Mutational analysis of a minibinder against TonB

The target was the energy transducer TonB from Betaproteobacteria.

Target sequence: MAPDTSAIDPAGLRQYHFALGRAASRFRVYPPQAREAGWQGRVTLRLAMVAGGIPRDLILRVSSGHPALDQAAQEMLRQAIDHTPVPETLRGQPFIIDLAIDFDLTDPAPTPPR

Starting binder sequence: HNLSEKELEKIVDGLENVFYEFYKEEGKKPSQKTIAKALEIASKIRSQEIQMIVLEKIYDLYENGVKSLEALKEFFKKLRKELKEKLRSQ

The two are predicted to dock like this:
Amino acid sequence: MAPDTSAIDPAGLRQYHFALGRAASRFRVYPPQAREAGWQGRVTLRLAMVAGGIPRDLILRVSSGHPALDQAAQEMLRQAIDHTPVPETLRGQPFIIDLAIDFDLTDPAPTPPR
Amino acid sequence: HNLSEKELEKIVDGLENVFYEFYKEEGKKPSQKTIAKALEIASKIRSQEIQMIVLEKIYDLYENGVKSLEALKEFFKKLRKELKEKLRSQ
Repeated sequence: MAPDTSAIDPAGLRQYHFALGRAASRFRVYPPQAREAGWQGRVTLRLAMVAGGIPRDLILRVSSGHPALDQAAQEMLRQAIDHTPVPETLRGQPFIIDLAIDFDLTDPAPTPPR
Repeated sequence: HNLSEKELEKIVDGLENVFYEFYKEEGKKPSQKTIAKALEIASKIRSQEIQMIVLEKIYDLYENGVKSLEALKEFFKKLRKELKEKLRSQ
């Protein structure tokens, strides 16, 4: 084994990516004012992990066009990160994950997290 | 929430091009940069079920690598067939 700066474990990244998506769904909060205003959209966020294993950058890649939805998506992902352990094989490794969060008024109202 | 077949084909074409270009430039093991580009494309898929299928396939390529251009073309041929069947079932 000869790991270098590009030796990311694909299976670990897959596991983390899907775990983050599930966690973000649990922390979904449709801002009440946005729902009342009829605002919908998709927010694409990038998690850029630097060496050291602590997320440093949560980058808004594509705005929904509504700051309230963008901010809600960032909070959802931040909560997901806080509640999703980084797999041991990824700790200290730099990596990138993109996640999309949809706000759609035709979806069932989400259950708030406990 | 209906992803059209035309929209889906455009997305898969973009994804195939990402892996085609990496193979020409970087060899048979996808780099983290290549995977990041692929994940960005997948993040734009409006159907959650289709997005999950595509993500699984991206990670299959990441984990297994690409054996040849012919294998890559066959991989994406099968993916297009699977996605069209899933799209029609939604």

All structures were computed, so every effect on binding is a prediction rather than a measurement.

1. In the starting binder, the first parent, combining His1Trp, Glu40Asp, Glu56Ile and Glu63Thr greatly reduced predicted binding. In the parent, His1 hydrogen-bonded to target Asp104, and Glu40 on helix 2 formed salt bridges with target Arg46 and Arg61. On helix 3, Glu56 and Glu63 both paired with target Arg14. The variant could not be placed reliably on TonB, so its contacts were unknown. Removing negative charge around Arg14 was a plausible cause, although the mutations were not tested separately.

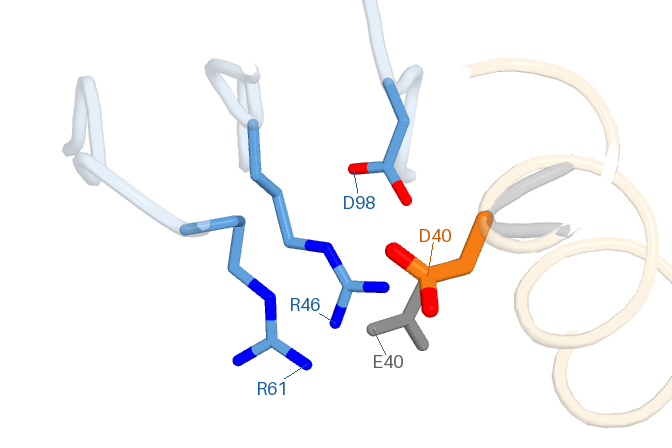
Glu40Asp overlaid on the parent's pose, with the old side chain in gray, the new one in orange and target Arg46, Arg61 and Asp98 in blue. Dashes in these pictures mark polar contacts in a single prediction; the description keeps to bonds found in a majority of the models.

2. The Tyr62Ala mutant showed enhanced target binding in the model. Tyr62, on helix 3, had rested against target Pro10, and alanine kept that contact with only a methyl group. Elsewhere, the binder's loop residue Arg46 gained a backbone hydrogen bond to target Arg42. The aromatic ring thus appeared dispensable, and removing it may have let the binder settle more comfortably against the target. This variant became the parent.

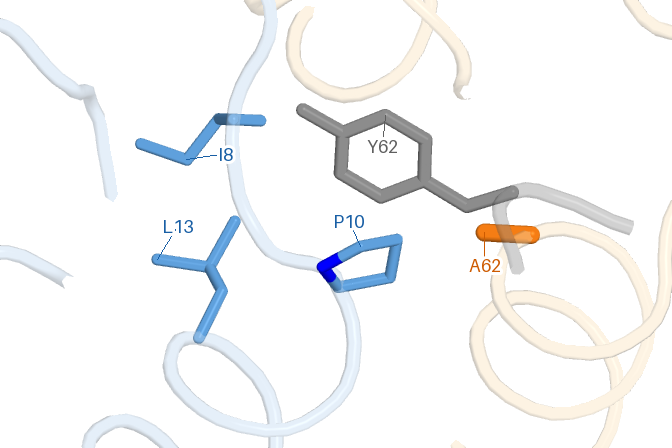
Tyr62Ala with target Ile8, Pro10 and Leu13.

3. With Ile45Ser, Ser47Asp, Tyr59Ala and Ala62Ile, computed binding came out far weaker than for the parent. Tyr59 on helix 3 had lain against target Leu13, Arg14, His17 and Phe18 while hydrogen-bonding to His17. In the binder's loop, Ile45 had made a backbone hydrogen bond to target Arg42, which Ser47 only grazed, and Ala62 on helix 3 had touched target Pro10. No dependable complex emerged for the variant. Alanine could supply neither the broad surface nor the hydroxyl of Tyr59, which made that mutation a likely but unproven contributor.

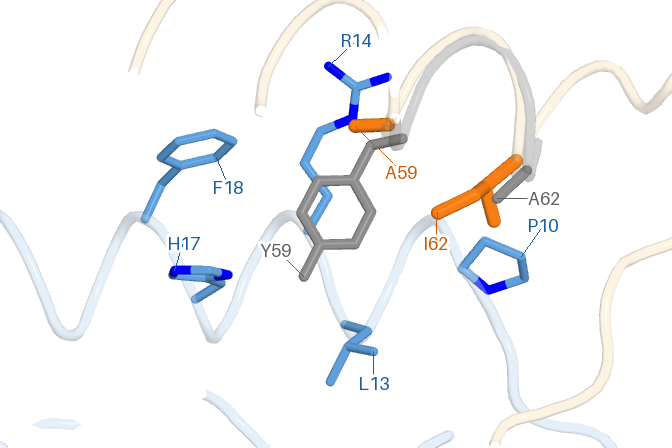
Tyr59Ala and Ala62Ile overlaid on the parent's pose, with target Pro10, Leu13, Arg14, His17 and Phe18.

4. When the binder was given Pro30Ile, Glu40Asp, Glu56Trp and Tyr59Ser, it was predicted to bind the target much worse. It also adopted a different pose, without the salt bridges from Glu40 to target Arg46 and Arg61 or from Glu56 to target Arg14. Asp40 now only brushed target Ala51 and Pro94, and Trp56 leaned on target Ile59. Ser59 packed against and hydrogen-bonded to target Arg46, having left the helix that the tyrosine covered. Position 30 made no consistent contact in either design. The new contacts apparently fell well short of replacing the old ones.

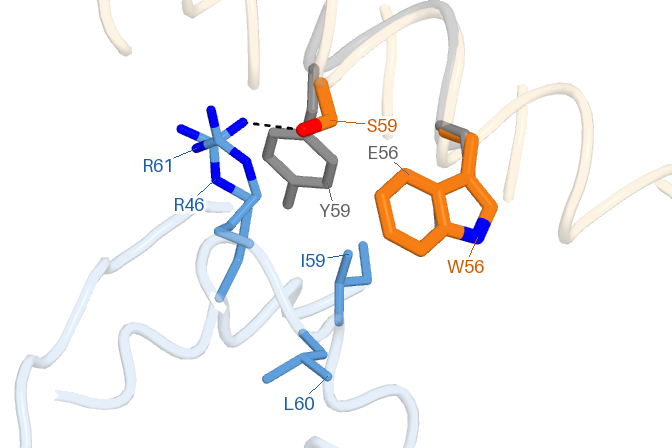
Tyr59Ser and Glu56Trp with target Arg46, Ile59, Leu60 and Arg61, the parent overlaid on the variant's pose.

5. As for Gln32Met, Glu56Trp, Ala62Phe and Glu63Tyr together, the modelled binder held the target far more loosely. In the parent, Gln32 on helix 2 packed against target Ile8 and Phe95 and shared a backbone hydrogen bond with target Ser6. Ala62 and Glu63 met target Pro10, while Glu56 and Glu63 paired with target Arg14. The variant's position on TonB was uncertain. Its aromatic rings may have crowded the target helix while depriving Arg14 of acidic partners, but no single mutation could be blamed.

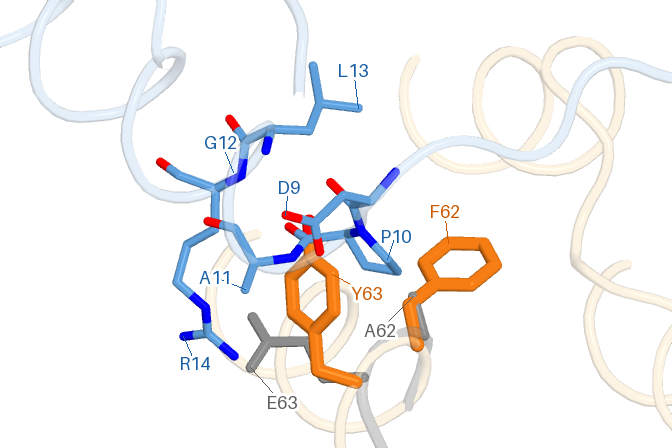
Glu63Tyr and Ala62Phe overlaid on the parent's pose, with target residues Asp9 through Arg14.

6. Under the Ser43Glu mutation, the predicted interaction with the target was strongly disfavoured. Ser43 on helix 2 had sat against target Asp98. Glu43 instead made a backbone hydrogen bond to target Arg42, and binder Arg46 lost its own backbone bond to that residue. The new carboxylate formed no salt bridge, so one possible cost was an uncompensated negative charge in the neighbourhood of Asp98.

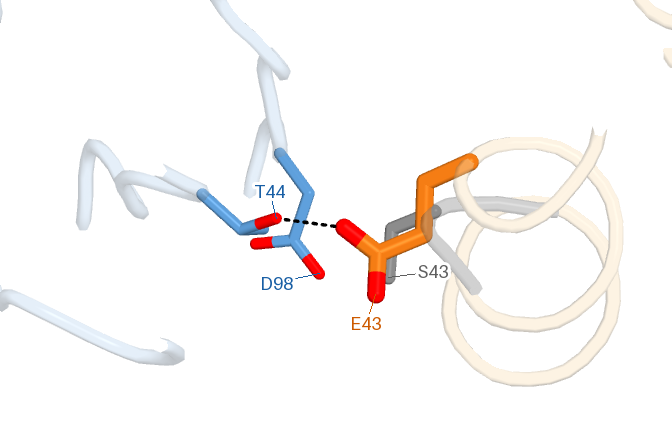
Ser43Glu with target Thr44 and Asp98.

7. In this binder, Lys29Arg, Gln32Phe, Ser43Asn and Ala62Trp jointly reduced predicted binding. Phe32 kept the glutamine's contact with target Ile8 and reached Leu13, but lost the packing on target Phe95 and the backbone hydrogen bond with Ser6. Trp62 extended beyond target Pro10 to Ile8 and Leu13. Asn43 touched target Asp98 as serine had, and position 29 still had no stable partner. The added hydrophobic contact did not yield a net gain, perhaps because the large rings competed for the same patch.

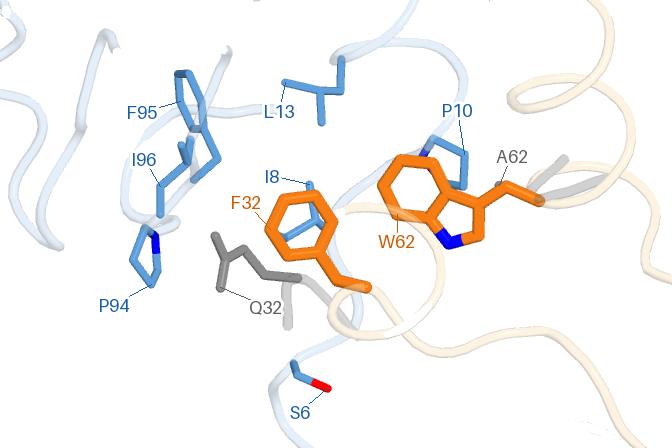
Gln32Phe and Ala62Trp with target Ser6, Ile8, Pro10, Leu13, Pro94, Phe95 and Ile96.

8. The Gln48Tyr mutant showed sharply diminished binding in the model. Gln48, at the start of helix 3, made only glancing contact with target Arg42 and Asp102, and tyrosine did the same. The ring found no surface to pack against, but the contacts did not explain so large a loss.

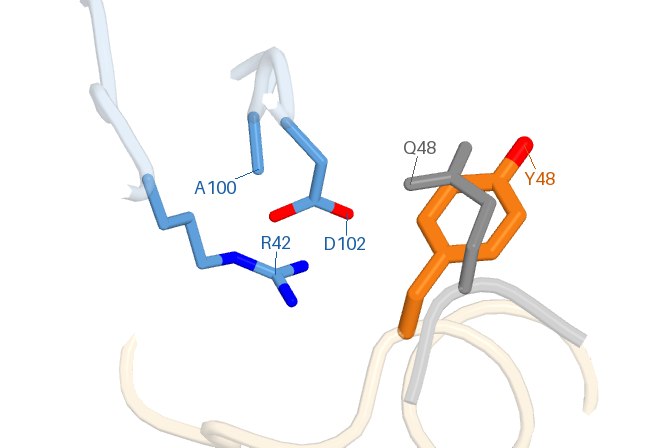
Gln48Tyr with target Arg42, Ala100 and Asp102.

9. With Ala36Leu, predicted binding came out weaker than for the parent. Ala36 on helix 2 had packed against target Ile96, and leucine kept this contact while also reaching target Arg46. However, binder Ser43 lost its contact with target Asp98, and binder Arg46 lost its backbone hydrogen bond to target Arg42. The longer side chain may have shifted the end of helix 2 and the following loop, costing more there than it gained locally.

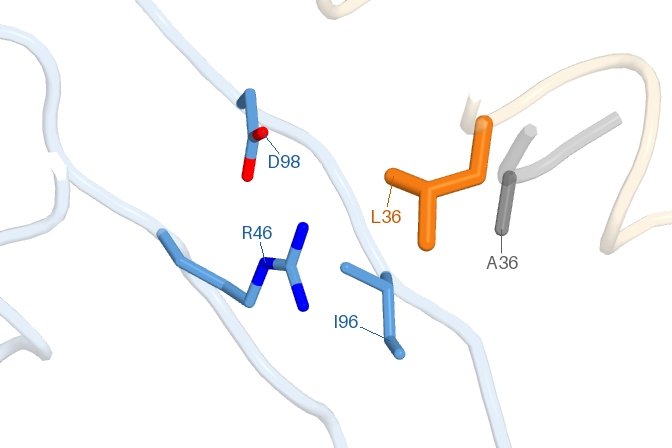
Ala36Leu with target Arg46, Ile96 and Asp98.

10. Given Leu39Tyr, the binder was expected to bind the target much worse. In the parent, Leu39 on helix 2 lay at the edge of contact with target Leu13, His17, Ile96 and Asp98. The variant had no well-defined binding mode. Leucine probably occupied a confined space that could not accept a larger ring with a polar tip, suggesting that light contact need not mean spare room.

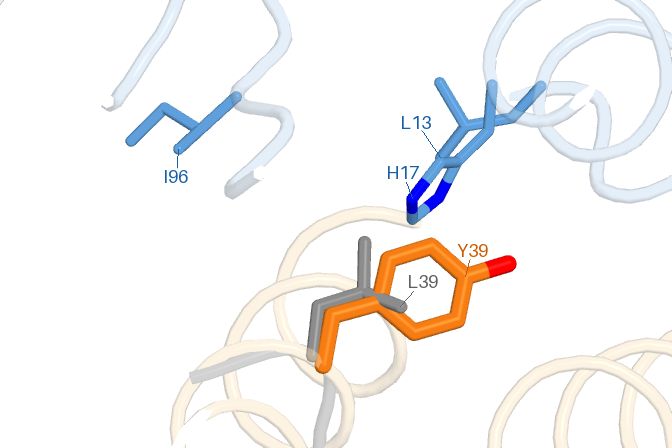
Leu39Tyr overlaid on the parent's pose, with target Leu13, His17 and Ile96.

11. In the case of Lys33Leu, Ala36Leu, Ser43Glu and Gln51Glu, the binder was predicted to hold the target more tightly. On helix 3, Glu51 replaced the glutamine's hydrogen bond to target Arg42 with salt bridges to target Arg42 and Arg114, and also packed against the latter. Glu43 made a backbone hydrogen bond to target Arg42 and this time formed a salt bridge with target Arg61, though it lay near the like charge of Asp98. Leu36 retained the packing on target Ile96, and position 33 traded a marginal contact with target Asp4 for one with Thr5. Elsewhere, Glu40 gained packing on target Arg61, binder Ile45 and Arg46 lost their backbone bonds to target Arg42, and Leu55 left target His17. Ala36Leu and Ser43Glu had each been unfavourable alone, so their effects seemed to depend on context. Better pairing with the target's arginines was a reasonable explanation, although no individual mutation could be credited. All four were carried forward in the new parent.

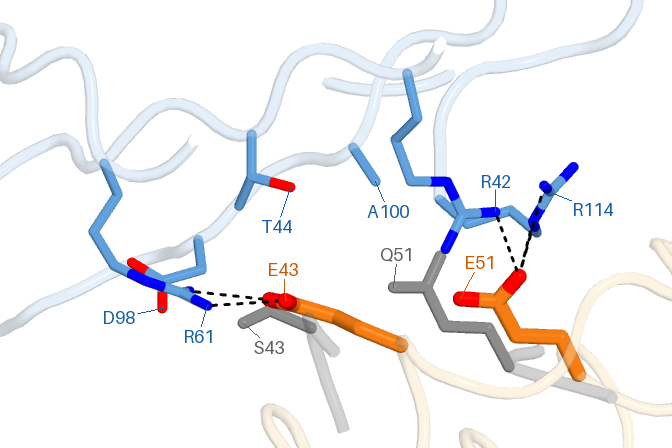
Ser43Glu and Gln51Glu with target Arg42, Thr44, Arg61, Asp98, Ala100 and Arg114.

12. Under Glu56Ala, the modelled interaction was disfavoured. Glu56 had formed a salt bridge with target Arg14 and packed against Phe18, whereas alanine scarcely reached either. Glutamate appeared to suit this site because its carboxylate met the arginine while its methylene groups could rest on the aromatic ring.

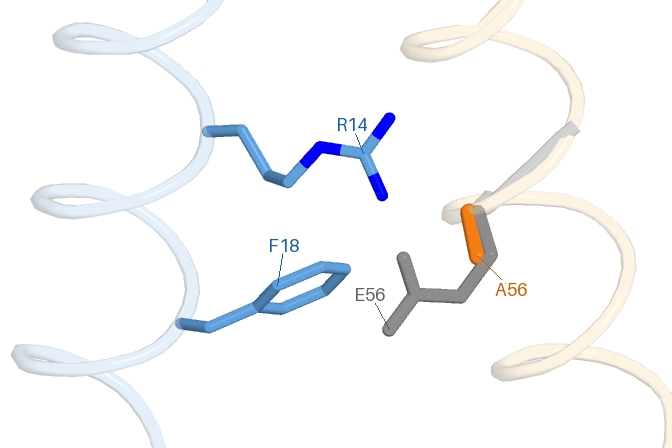
Glu56Ala with target Arg14 and Phe18.

13. In this binder, Leu55Arg reduced computed binding. Leu55 on helix 3 had packed against target Phe18 and Arg114, but arginine kept no lasting contact with TonB. The loss probably reflected the missing hydrophobic packing, and a positive charge would also be poorly suited to a site beside Arg114.

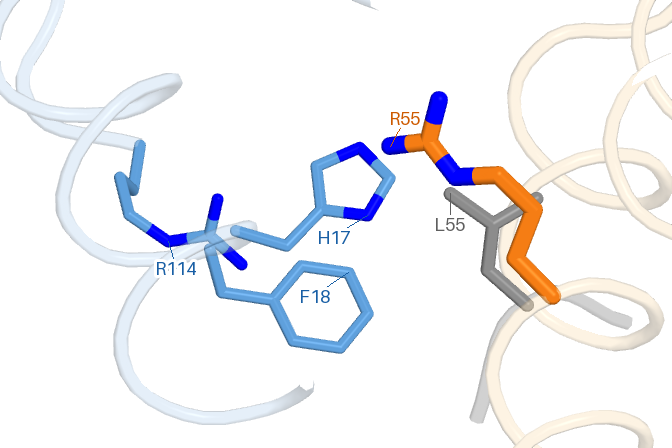
Leu55Arg with target His17, Phe18 and Arg114.

14. The Gln48Tyr mutant, now made from variant 11, showed enhanced predicted binding. In this parent, Gln48 already touched target Thr111, and tyrosine extended the contact to Pro112 and Arg114 in the same C-terminal loop. Aromatic rings commonly pack well against proline and arginine. The contrast with variant 8 suggested that the intervening mutations had brought position 48 together with a surface that the ring could use. This variant became the parent.

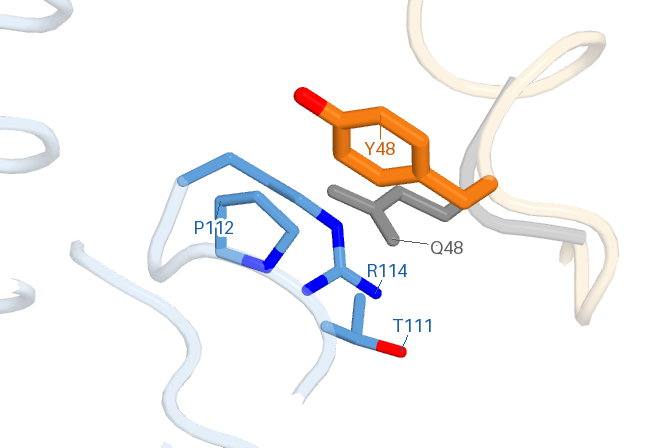
Gln48Tyr with target Thr111, Pro112 and Arg114.

15. With Glu40Ile, predicted binding came out about equal to that of the parent. Glu40 had formed a salt bridge with target Arg46 and packed against Arg61, but it also lay close to the negatively charged target Asp98. Isoleucine made only slight contact with these residues. Lost attraction and relieved repulsion may have roughly cancelled. The parent, with Glu40, was retained.

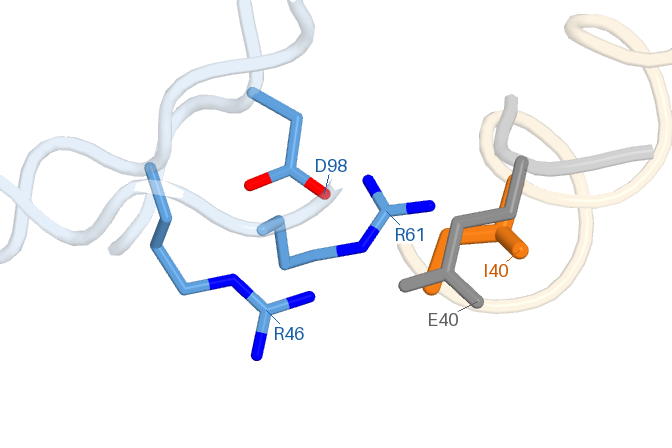
Glu40Ile with target Arg46, Arg61 and Asp98.

16. When given Tyr59Glu, the binder was expected to bind far worse. The mutation removed the ring that had covered target Leu13, Arg14, His17 and Phe18, along with the tyrosine's hydrogen bond to His17, and no reliable pose was obtained. A negative charge near Arg14 was apparently no substitute for that packing. This single mutation supported a central role for Tyr59, in line with the multiple mutants that carried alanine or serine there.

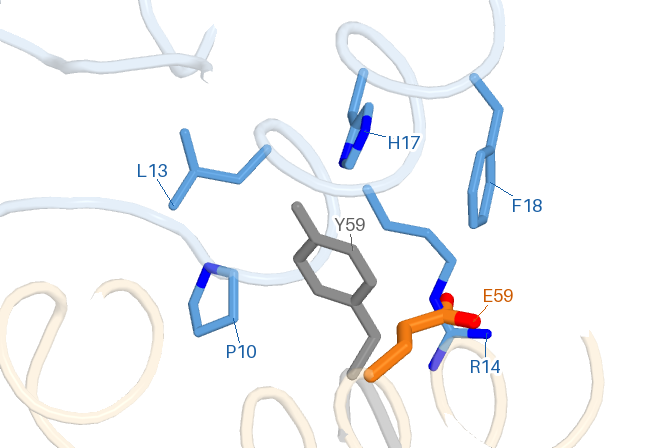
Tyr59Glu overlaid on the parent's pose, with target Pro10, Leu13, Arg14, His17 and Phe18.

17. As for Glu56Leu, the modelled binder held the target much more loosely. Leucine might in principle have preserved the glutamate's packing on target Phe18, but it could not pair with Arg14, and the variant could not be positioned with confidence. The loss exceeded that seen with alanine, possibly because a bulky nonpolar group both removed the salt bridge and hindered the arginine's access to water or other partners.

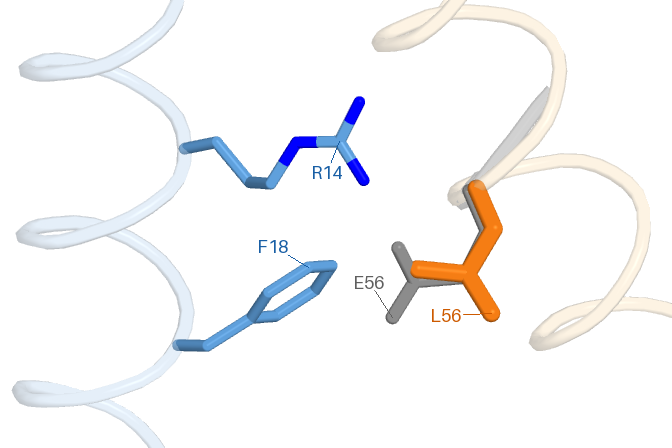
Glu56Leu overlaid on the parent's pose, with target Arg14 and Phe18.

18. Under Leu36Asn, the predicted interaction was heavily disfavoured. Leu36 had packed against target Ile96 and Asp98, whereas the variant gave no trustworthy arrangement from which to read contacts. Alanine and leucine had both been able to sit against Ile96, so the polarity of asparagine was a likelier cause than its size. An amide pressed against a nonpolar surface gives up hydrogen bonds to water without replacing them.

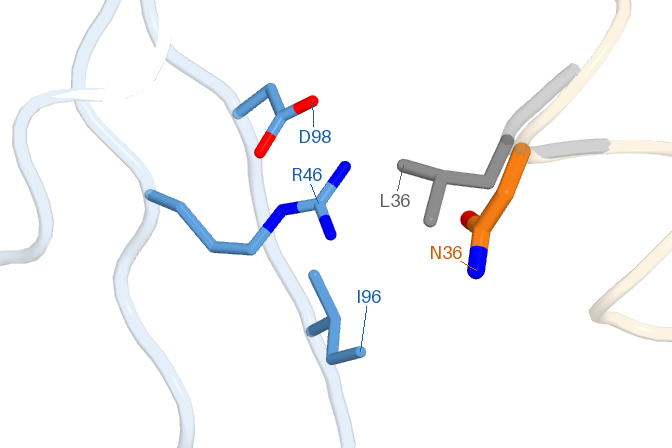
Leu36Asn overlaid on the parent's pose, with target Arg46, Ile96 and Asp98.

The best design overall was variant 14, which carried Lys33Leu, Ala36Leu, Ser43Glu, Gln48Tyr, Gln51Glu and Tyr62Ala. Its interface was modelled with confidence, and its predicted binding was far better than that of the starting binder.

Final binder sequence: HNLSEKELEKIVDGLENVFYEFYKEEGKKPSQLTILKALEIAEKIRSYEIEMIVLEKIYDLAENGVKSLEALKEFFKKLRKELKEKLRSQ

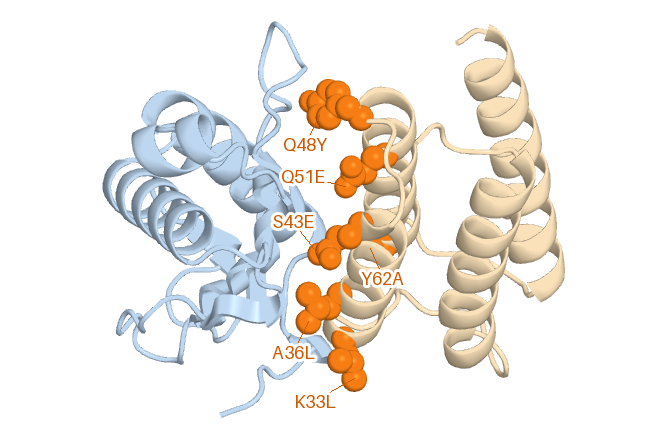
The whole final complex, with the target in pale blue, the binder in pale orange and side chains that differ from the starting design as orange spheres.

Taken together, the predictions favoured a binder whose helix 3 covered the target helix from Pro10 to Phe18. The clearest requirements were tyrosine at binder position 59, glutamate at 56 and a nonpolar side chain such as leucine at 55. Binder Asp60 and Glu63 completed an acidic group around target Arg14, and Met52 added packing on target Phe18, although these were not tested individually. At position 62, facing target Pro10, alanine was preferred to tyrosine.

On helix 2, the models favoured a nonpolar residue at 36 against target Ile96 and leucine over tyrosine at 39, while position 40 accepted either glutamate or isoleucine. Binder Gln32 packed among target Thr5, Ile8, Leu13 and Phe95 and hydrogen-bonded to the backbone of Ile96. Glutamates at binder positions 43 and 51, paired with target Arg61 and with Arg42 and Arg114 respectively, were favoured as part of a combined change. Tyrosine at 48 helped only once it could reach the target's C-terminal loop.

The predictions argued against removing the acidic partners of target Arg14, replacing binder Tyr59, or placing a positive charge at 55, a polar amide at 36 or a large ring at 39 or 62. They also argued against judging a mutation in only one background, since Ala36Leu, Ser43Glu and Gln48Tyr each weakened predicted binding in an earlier parent yet were all present in the best design.